Sequence changes in a nanobody against a CesT family protein

The target was a Tir chaperone protein (CesT) family protein from Sphingomonadales.

Target sequence: MFPRIREITDAFGGRLRVSVEEHPSGALIVVERPDLGGRPRILLDGYGVDVLAGYIMSARLSVPQGLPDEHVDGMFATRFRLDLDPSAALVLSQEGAASLEIAAPFWDRLYAELCIVAAHARELTRRAEARIH

Starting nanobody, numbered sequentially along the chain: EVQLVESGGGLVQPGRSLTLSCAASGFTVRYYLMGWYRQAPGKQRELVALISYEGTSYADSVKGRFTISRDNAKNSIYLQMNSLRPEDTALYYCAKVVFLPDDPYELKVLYWGQGTQVTVSS

Structure prediction before any mutation:
């Protein structure tokens, strides 16, 4: 069974947590900063995870030029934005929730974790489809 | 820019079938959460069926009789309604929906279609 919680830490005590939960409509992926007050988080489905992974790759290639916002409305209405000032960070936001900022030093490791959770999300979807049919 | 256009409603006898269609434009239905809602006279709109990228779900009152489906090539969703009953009489709406981040079992409708009337009477 895949670990349902994975964490990334940096040298300054920052923590970025990625977890996978079951949901009636499919896999629920949670990305959060458990080290900050209020523990800001965003929720994605498997499609949203794939889009975020692609956005990270695009952002790496687009600094310092910038990158247009990405909007994804899978299970949750979500916006991804590349912020370059004062330094490169991704800003992930959902209406009614706090924004989640992901500084550039986290990007490579987050990308790797997203690939792992995408594989797990596909397995959960395969199980759900078997139950429906 | 987003548009949802329902069709296929009509007057039918109890026990018969109808298929509703919803043609979408401005987004690709394949990846998004879509639903059929209905509103009977004097009642609140209620969710009938939901289709996500990963699966489908139904209101208890229609399970076994109604089937939601998607045709990605036509960018459309459908509601197959079998064994229709007089209580299925309602205005049926196609909707693009999302879950709320702070209550991930609660839905929010982003866009409504105009509705198509289904009347079941003998």
């Amino acid at each position: 069974m895949f670990p349902r919680i994975r964490e990334i830490t940096d040298a300054f005590g920052g923590r970025l947590r990625v977890s996978v939960e079951e949901h009636p409509s499919g896999a629920l992926i949670v990305v959060e900063r458990p080290d900050l007050g209020g523990r800001p988080r965003i929720l994605l489905d498997g499609y949203g995870v794939d889009v975020l992974a692609g956005y990270i790759m695009s952002a790496r290639l687009s600094v310092p030029q910038g990158l247009p916002d990405e909007h994804v409305d899978g299970m949750f209405a979500t916006r991804f934005r590349l912020d370059l000032d004062p330094s490169a960070a991704l800003v992930l936001s959902q209406e009614g929730a706090a924004s989640l900022e992901i500084a550039a030093p986290f990007w490579d490791r987050l990308y790797a974790e997203l690939c792992i959770v995408a594989a797990h999300a596909r397995e959960l979807t395969r199980r759900a489809e078997a139950r429906i049919h | 820019e987003v548009q949802l256009v329902e069709s296929g409603g009509g007057l039918v006898q109890p026990g018969r079938s109808l298929t509703l269609s919803c043609a979408a434009s401005g987004f690709t239905v394949r990846y998004y959460l879509m639903g059929w809602y209905r509103q009977a006279p004097g009642k609140q709109r209620e969710l009938v069926a939901l289709i996500s990228y990963e699966g489908t779900s139904y209101a208890d009152s229609v399970k076994g009789r109604f089937t939601i489906s998607r045709d990605n090539a036509k960018n459309s969703i459908y509601l197959q309604m079998n064994s229709l009953r007089p209580e299925d009489t309602a205005l049926y709406y196609c909707a693009k929906v999302v879950f709320l981040p702070d209550d991930p079992y609660e839905l929010k409708v982003l866009y409504w279609g105009q509705g198509t009337q289904v009347t079941v009477s003998s």

All structures were computer models, and the effects on binding were predicted from them rather than measured.

The first mutant combined Y32W in CDR1 with F99P in CDR3, and predicted affinity fell sharply. In the parent sequence, Y32 rested against target D73, while F99 touched target H23, S25, M75 and F76 and formed a backbone hydrogen bond with M75. The mutant could not be placed reliably on the target. Proline lacks both an aromatic ring and a backbone NH, making it a plausible cause, although the bulkier W32 may have contributed.

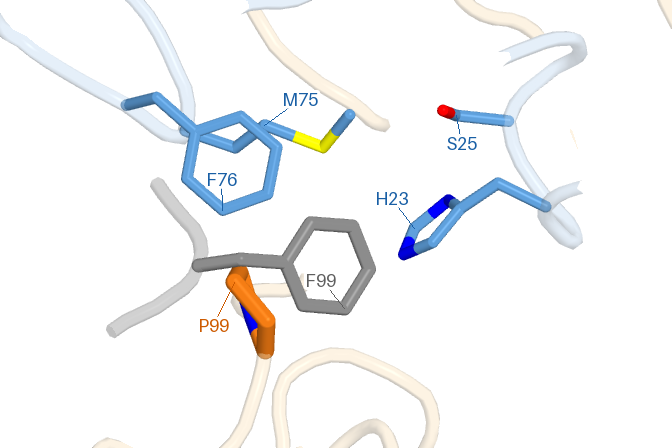
F99P with target H23, S25, M75 and F76, showing the old side chain in gray, the new in orange and target residues in blue. These views use one predicted model apiece and draw its polar contacts as dashes; the text counts only contacts that most of the models share.

L50F and G55A, both in CDR2, were predicted to impair binding. L50 had only grazed target S25, whereas F50 lay against P24 and S25, and A55 also reached S25. Hydrogen bonds appeared elsewhere, but binder K96 lost its salt bridge to target D73. Extra bulk beside this target loop may have disturbed the fit farther away.

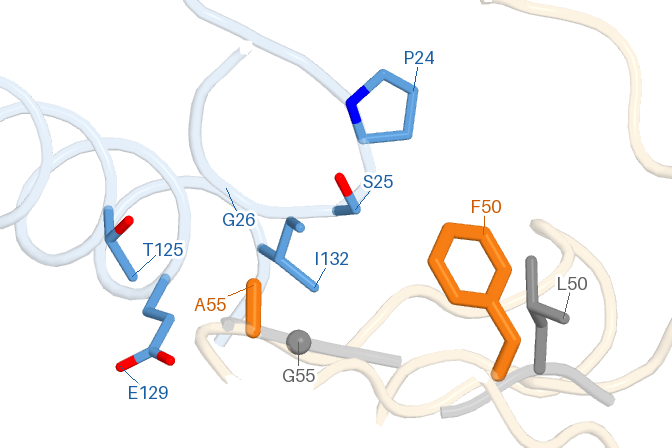
G55A and L50F with target P24, S25 and G26.

With V98Y and P104S in CDR3, the nanobody came out far behind in the prediction. V98 had nestled against target M75, F76 and A77, and P104 had touched F76 while its backbone hydrogen-bonded to target H23. No dependable model of the complex emerged. Tyrosine may have crowded its site, or serine may have loosened a loop that proline held in shape.

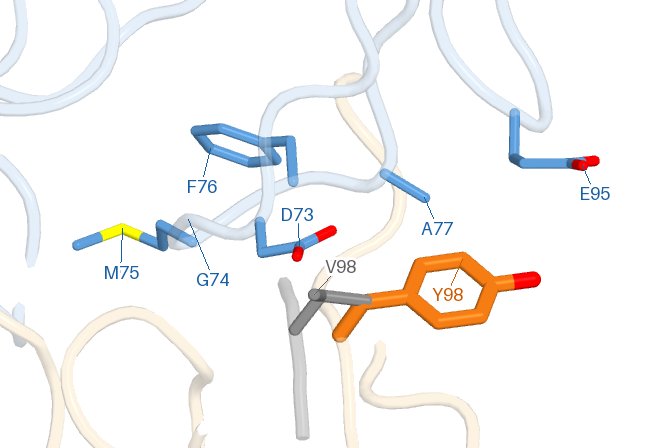
V98Y beside the target segment from D73 to A77.

Predicted affinity rose with Y32N in CDR1 and V98N in CDR3. The smaller N32 only brushed target D73 and G74, while N98 replaced valine's nonpolar contacts with a hydrogen bond to the G74 backbone. Binder Y31 and E54 gained bonds to the target backbone at G74 and G46, respectively, and binder L33 met target M75. An amide suits exposed backbone, though neither change could be credited alone. This mutant became the parent sequence.

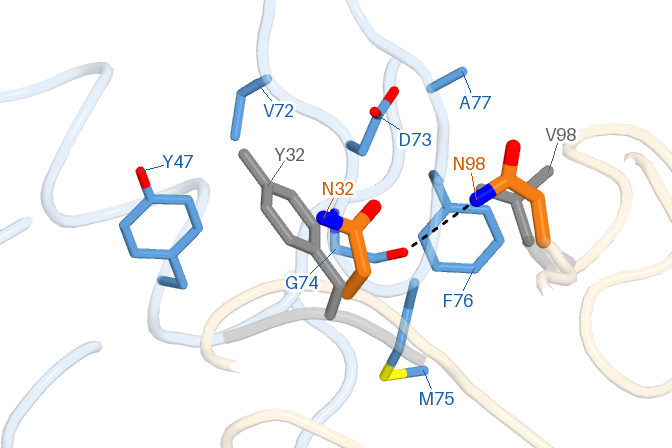
V98N and Y32N with target D73, G74, M75, F76 and A77.

The CDR3 changes V97G and L107V were predicted to improve binding greatly. Position 97 only skimmed target G74 before and after, and position 107 made no lasting contact, so direct interactions did not explain the gain. Elsewhere, binder N98 acquired a hydrogen bond to target D73, S57 bonded to target S25, and S52 settled against target M75. The recent Y31 bond and L33 contact disappeared, as did an E54 bond to target A27. Smaller side chains perhaps let the loops seat differently. Both changes joined the parent sequence.

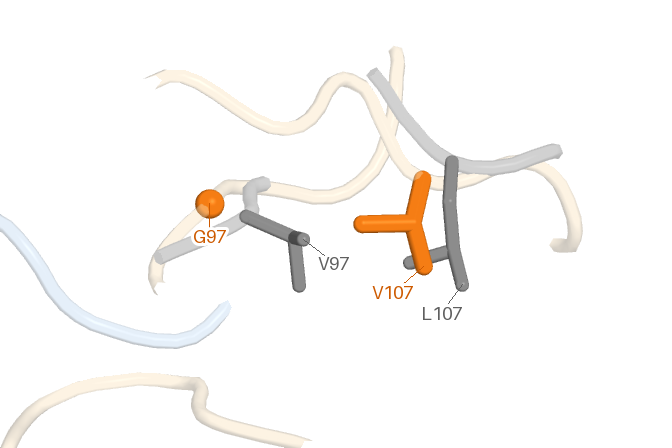
V97G and L107V, with no target residue near enough to be drawn.

S57H in CDR2 and F99W in CDR3 together caused a steep fall in predicted affinity. H57 stayed against target P24 but lost serine's hydrogen bond to S25. W99 kept the phenylalanine contacts, reached P24 and made its own bond to S25, yet neighboring N98 let go of target D73 and F76. The larger ring may have gained its contacts at its neighbor's expense.

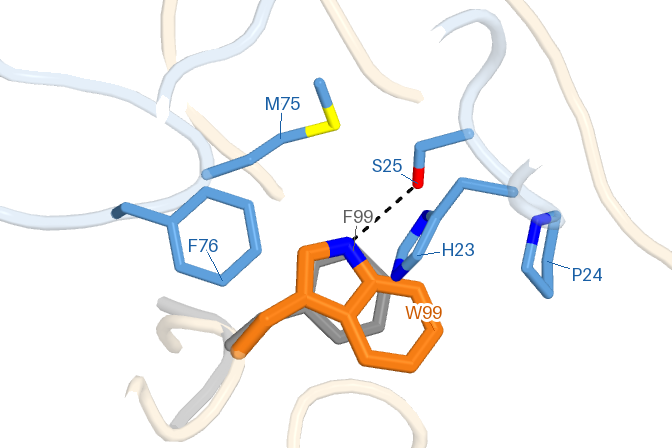
F99W with target H23, P24, S25, M75 and F76.

A mutant carrying Y31V in CDR1 and N98F in CDR3 came out about level in the prediction. V31 preserved the contact with target Y47 and added a backbone bond to G74. F98 still lay against target F76 and A77 but could not make the amide's hydrogen bonds. Target D73 lost its salt bridge to binder K96 and gained a bond from binder N32. Gains and losses apparently balanced, and the parent sequence was kept.

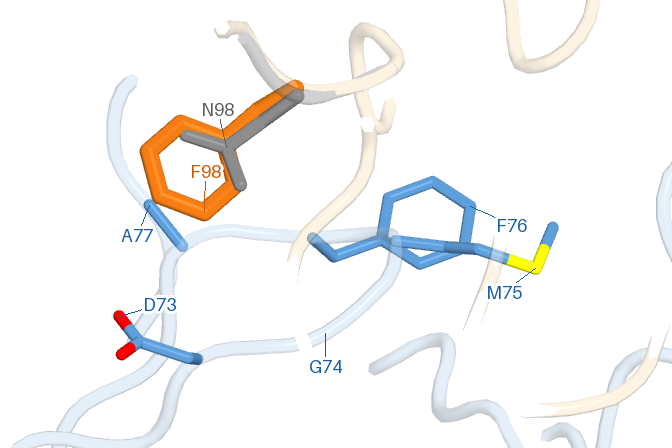
N98F beside target residues D73 to A77.

Pairing L33R in CDR1 with Y53F in CDR2 was predicted to impair binding severely. L33 had sat at the fringe of target G74 and M75, and Y53 had leaned on target Y47. The mutant's placement was too uncertain to reveal new contacts. A long, charged arginine may have fitted poorly near methionine, but loss of the tyrosine hydroxyl could also have mattered.

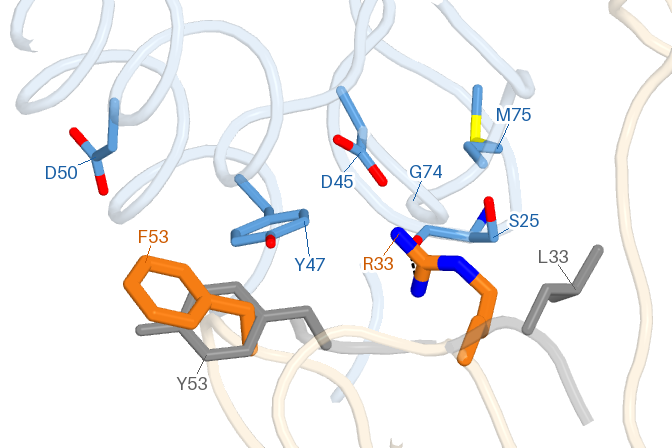
L33R and Y53F with target Y47, G74 and M75.

Predicted affinity fell a long way with L50I in CDR2 and K96E in CDR3. L50 had made only glancing contact with target S25, but K96 had formed the salt bridge to target D73. No convincing bound arrangement was found. Glutamate would set one negative charge against another, making repulsion the likelier explanation.

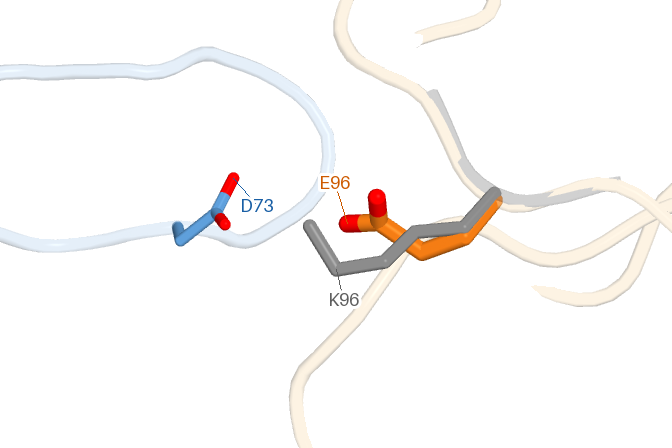
K96E with target D73, the mutant laid onto the pose of the parent sequence.

Y53V in CDR2, combined with F99W in CDR3, came out far behind in the prediction. The original rings had met target Y47 and the patch around target H23 and M75, respectively, and the mutant had no trustworthy fit. Valine may have been too short to replace tyrosine. Tryptophan at 99 had now accompanied large losses with different partners, suggesting that it suited the site poorly.

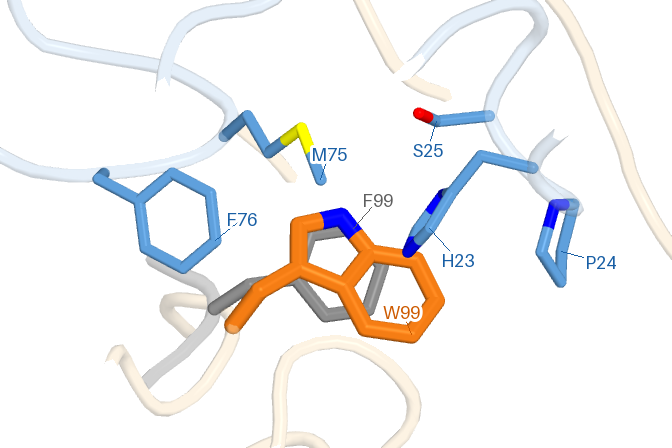
F99W among target H23, P24, S25, M75 and F76.

The changes Y53L in CDR2 and Y105F in CDR3 were predicted to impair binding. L53 still touched target Y47, F105 still covered target H23 and P24, and binder G55 added a backbone bond to target S25. The contacts therefore offered no clear explanation, although both changes removed a hydroxyl and one removed an aromatic ring.

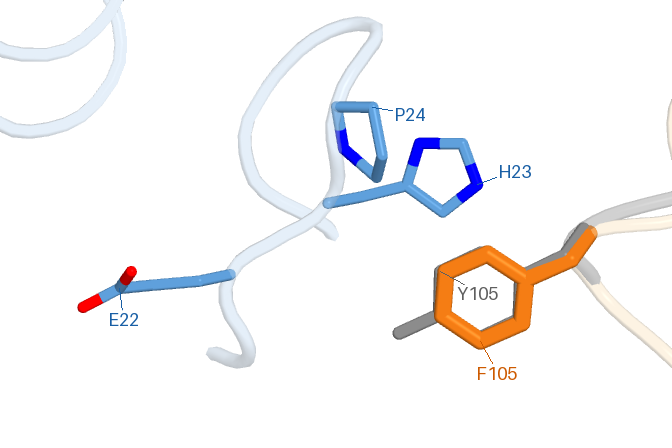
Y105F with target E22, H23 and P24.

When F99D and P104A were introduced into CDR3, predicted affinity fell heavily. F99 had spanned the target loops containing H23 and M75, and P104 had rested on target L43 and F76. The mutant found no well-defined position. Aspartate would be costly to bury against these largely nonpolar groups, and alanine would offer less surface and rigidity than proline.

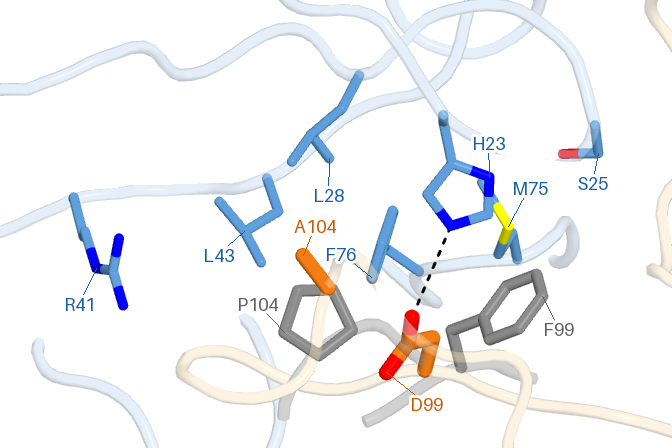
F99D and P104A with target H23, S25, L43, M75 and F76.

L50I in CDR2 with N98D in CDR3 left the mutant far behind in the prediction. Position 50 remained marginal to target S25. D98, however, lost asparagine's hydrogen bonds to target D73 and G74, and the binder's K96 salt bridge and S57 hydrogen bond also vanished. Aspartate resembles asparagine in shape but is negative and lacks its donor group, probably a poor match for D73.

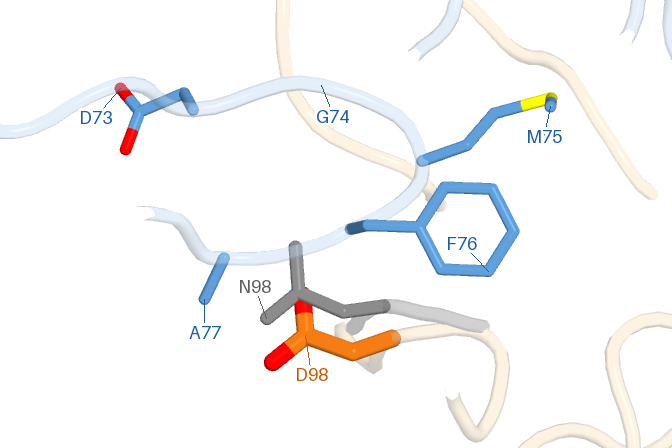
N98D with target D73, G74, M75, F76 and A77.

Together, S57M in CDR2 and P104D in CDR3 were predicted to impair binding greatly. M57 lay along target P24 and S25 without serine's hydrogen bond. D104 gave up proline's contacts with target H23, L43 and F76, and nearby binder P101 lost hold of target R41 and Q94. A charge facing a hydrophobic patch may have lifted this stretch of CDR3 away.

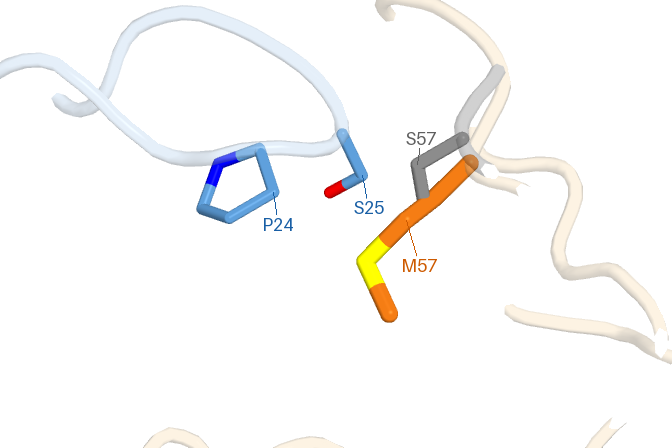
S57M with target P24 and S25.

For Y31K in CDR1 with P101Y in CDR3, predicted affinity fell sharply. K31 retained contact with target Y47 and added a backbone bond to G74. Y101 hydrogen-bonded to target R41 and, in place of Q94, touched R41, L43, G96 and A97. Meanwhile binder N98 lost its links to target D73 and F76. The new contacts may not have repaid the loss of a loop shape supported by proline.

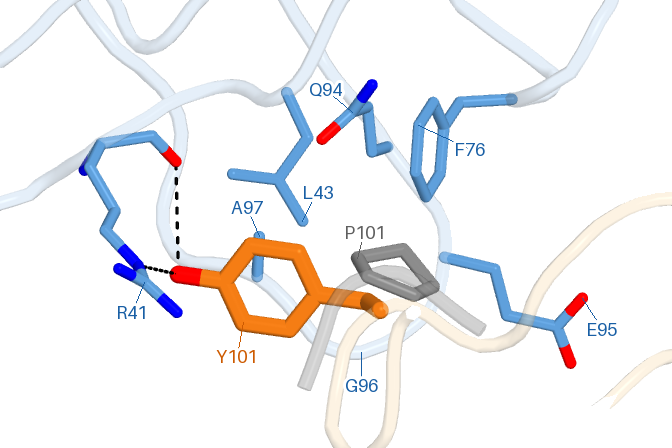
P101Y with target R41, L43, Q94, G96 and A97.

The adjacent CDR2 changes S52N and Y53W came out behind in the prediction. N52 preserved serine's bond to the target S25 backbone and its contact with M75, while W53 stayed against target Y47. Binder E54 even gained a bond to target G46. Both new side chains were larger, but the contacts did not account for the loss.

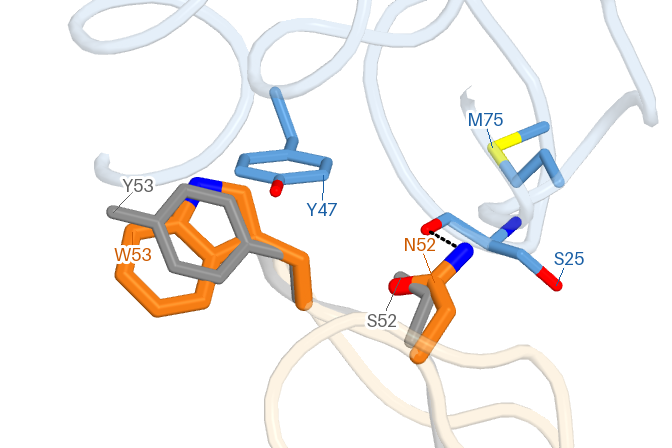
S52N and Y53W with target S25, Y47 and M75.

S52I in CDR2 and N98T in CDR3 were predicted to impair binding severely. I52 touched target G74 and M75 but had no hydroxyl to bond with the S25 backbone. T98 bonded to the target M75 backbone instead of D73 and G74. The nanobody shifted, and its S57 parted from target P24 and S25, suggesting that the original polar groups had helped to align it.

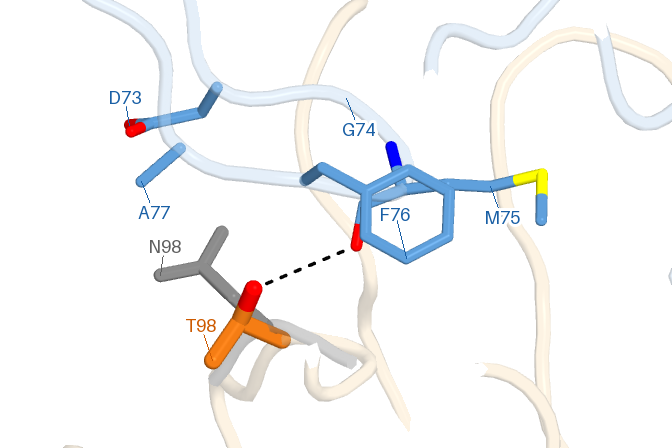
N98T beside target residues D73 to A77.

With E54D in CDR2 and N98M in CDR3, predicted affinity fell steeply. E54 had been only loosely engaged. The shorter D54 made hydrogen bonds to target G46 and T125 but brought its negative charge close to target D45. M98 lost the bonds to target D73 and G74, and the binder's K96 salt bridge broke. Repulsion and the weaker hold on D73 could both have contributed.

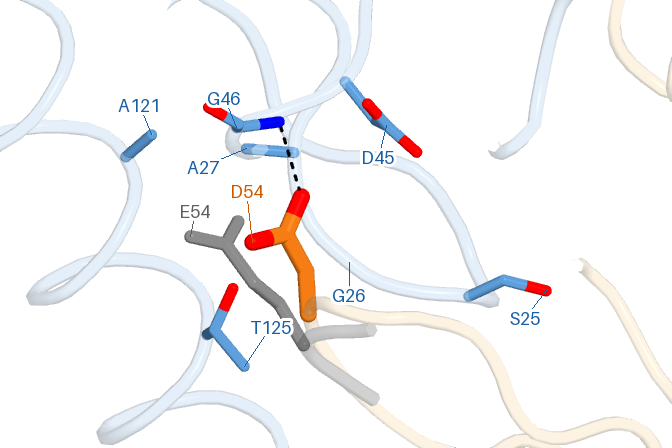
E54D with target D45, G46 and T125.

The best design overall carried Y32N, V97G, V98N and L107V. It came out far ahead of the starting nanobody in the prediction, with a confidently modelled interface.

Final sequence: EVQLVESGGGLVQPGRSLTLSCAASGFTVRYNLMGWYRQAPGKQRELVALISYEGTSYADSVKGRFTISRDNAKNSIYLQMNSLRPEDTALYYCAKGNFLPDDPYEVKVLYWGQGTQVTVSS

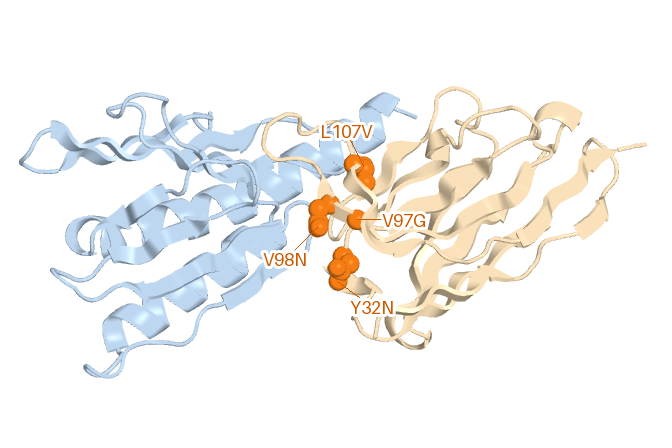
The final complex, with the target in pale blue, the binder in pale orange and side chains that differ from the start as orange spheres.

The predictions favored a binder that held both the target's H23 to S25 loop and its D73 to A77 segment. In CDR3, this meant phenylalanine at 99 to span the two, a positive K96 opposite target D73, and asparagine at 98 to donate hydrogen bonds, although phenylalanine there was tolerated alongside Y31V. Prolines at 101 and 104 extended the interface to target R41, Q94 and L43, and Y105 covered target H23 and P24. Outside CDR3, the preferred residues were small serines at 52 and 57 bonding to target S25, tyrosines at 31 and 53 against target Y47, and a compact N32 beside D73. The smaller G97 and V107 were favored as a pair despite making almost no contact.

The predictions disfavored acidic side chains near target D73 or D45 or against the patch around F76, extra bulk beside target S25, and replacement of binder F99, Y53 or the CDR3 prolines. Because the changes came in pairs, these preferences for single positions remained inferences. Added contacts were a poor guide on their own, and often accompanied a fall in predicted affinity when the bonds around target D73 were lost.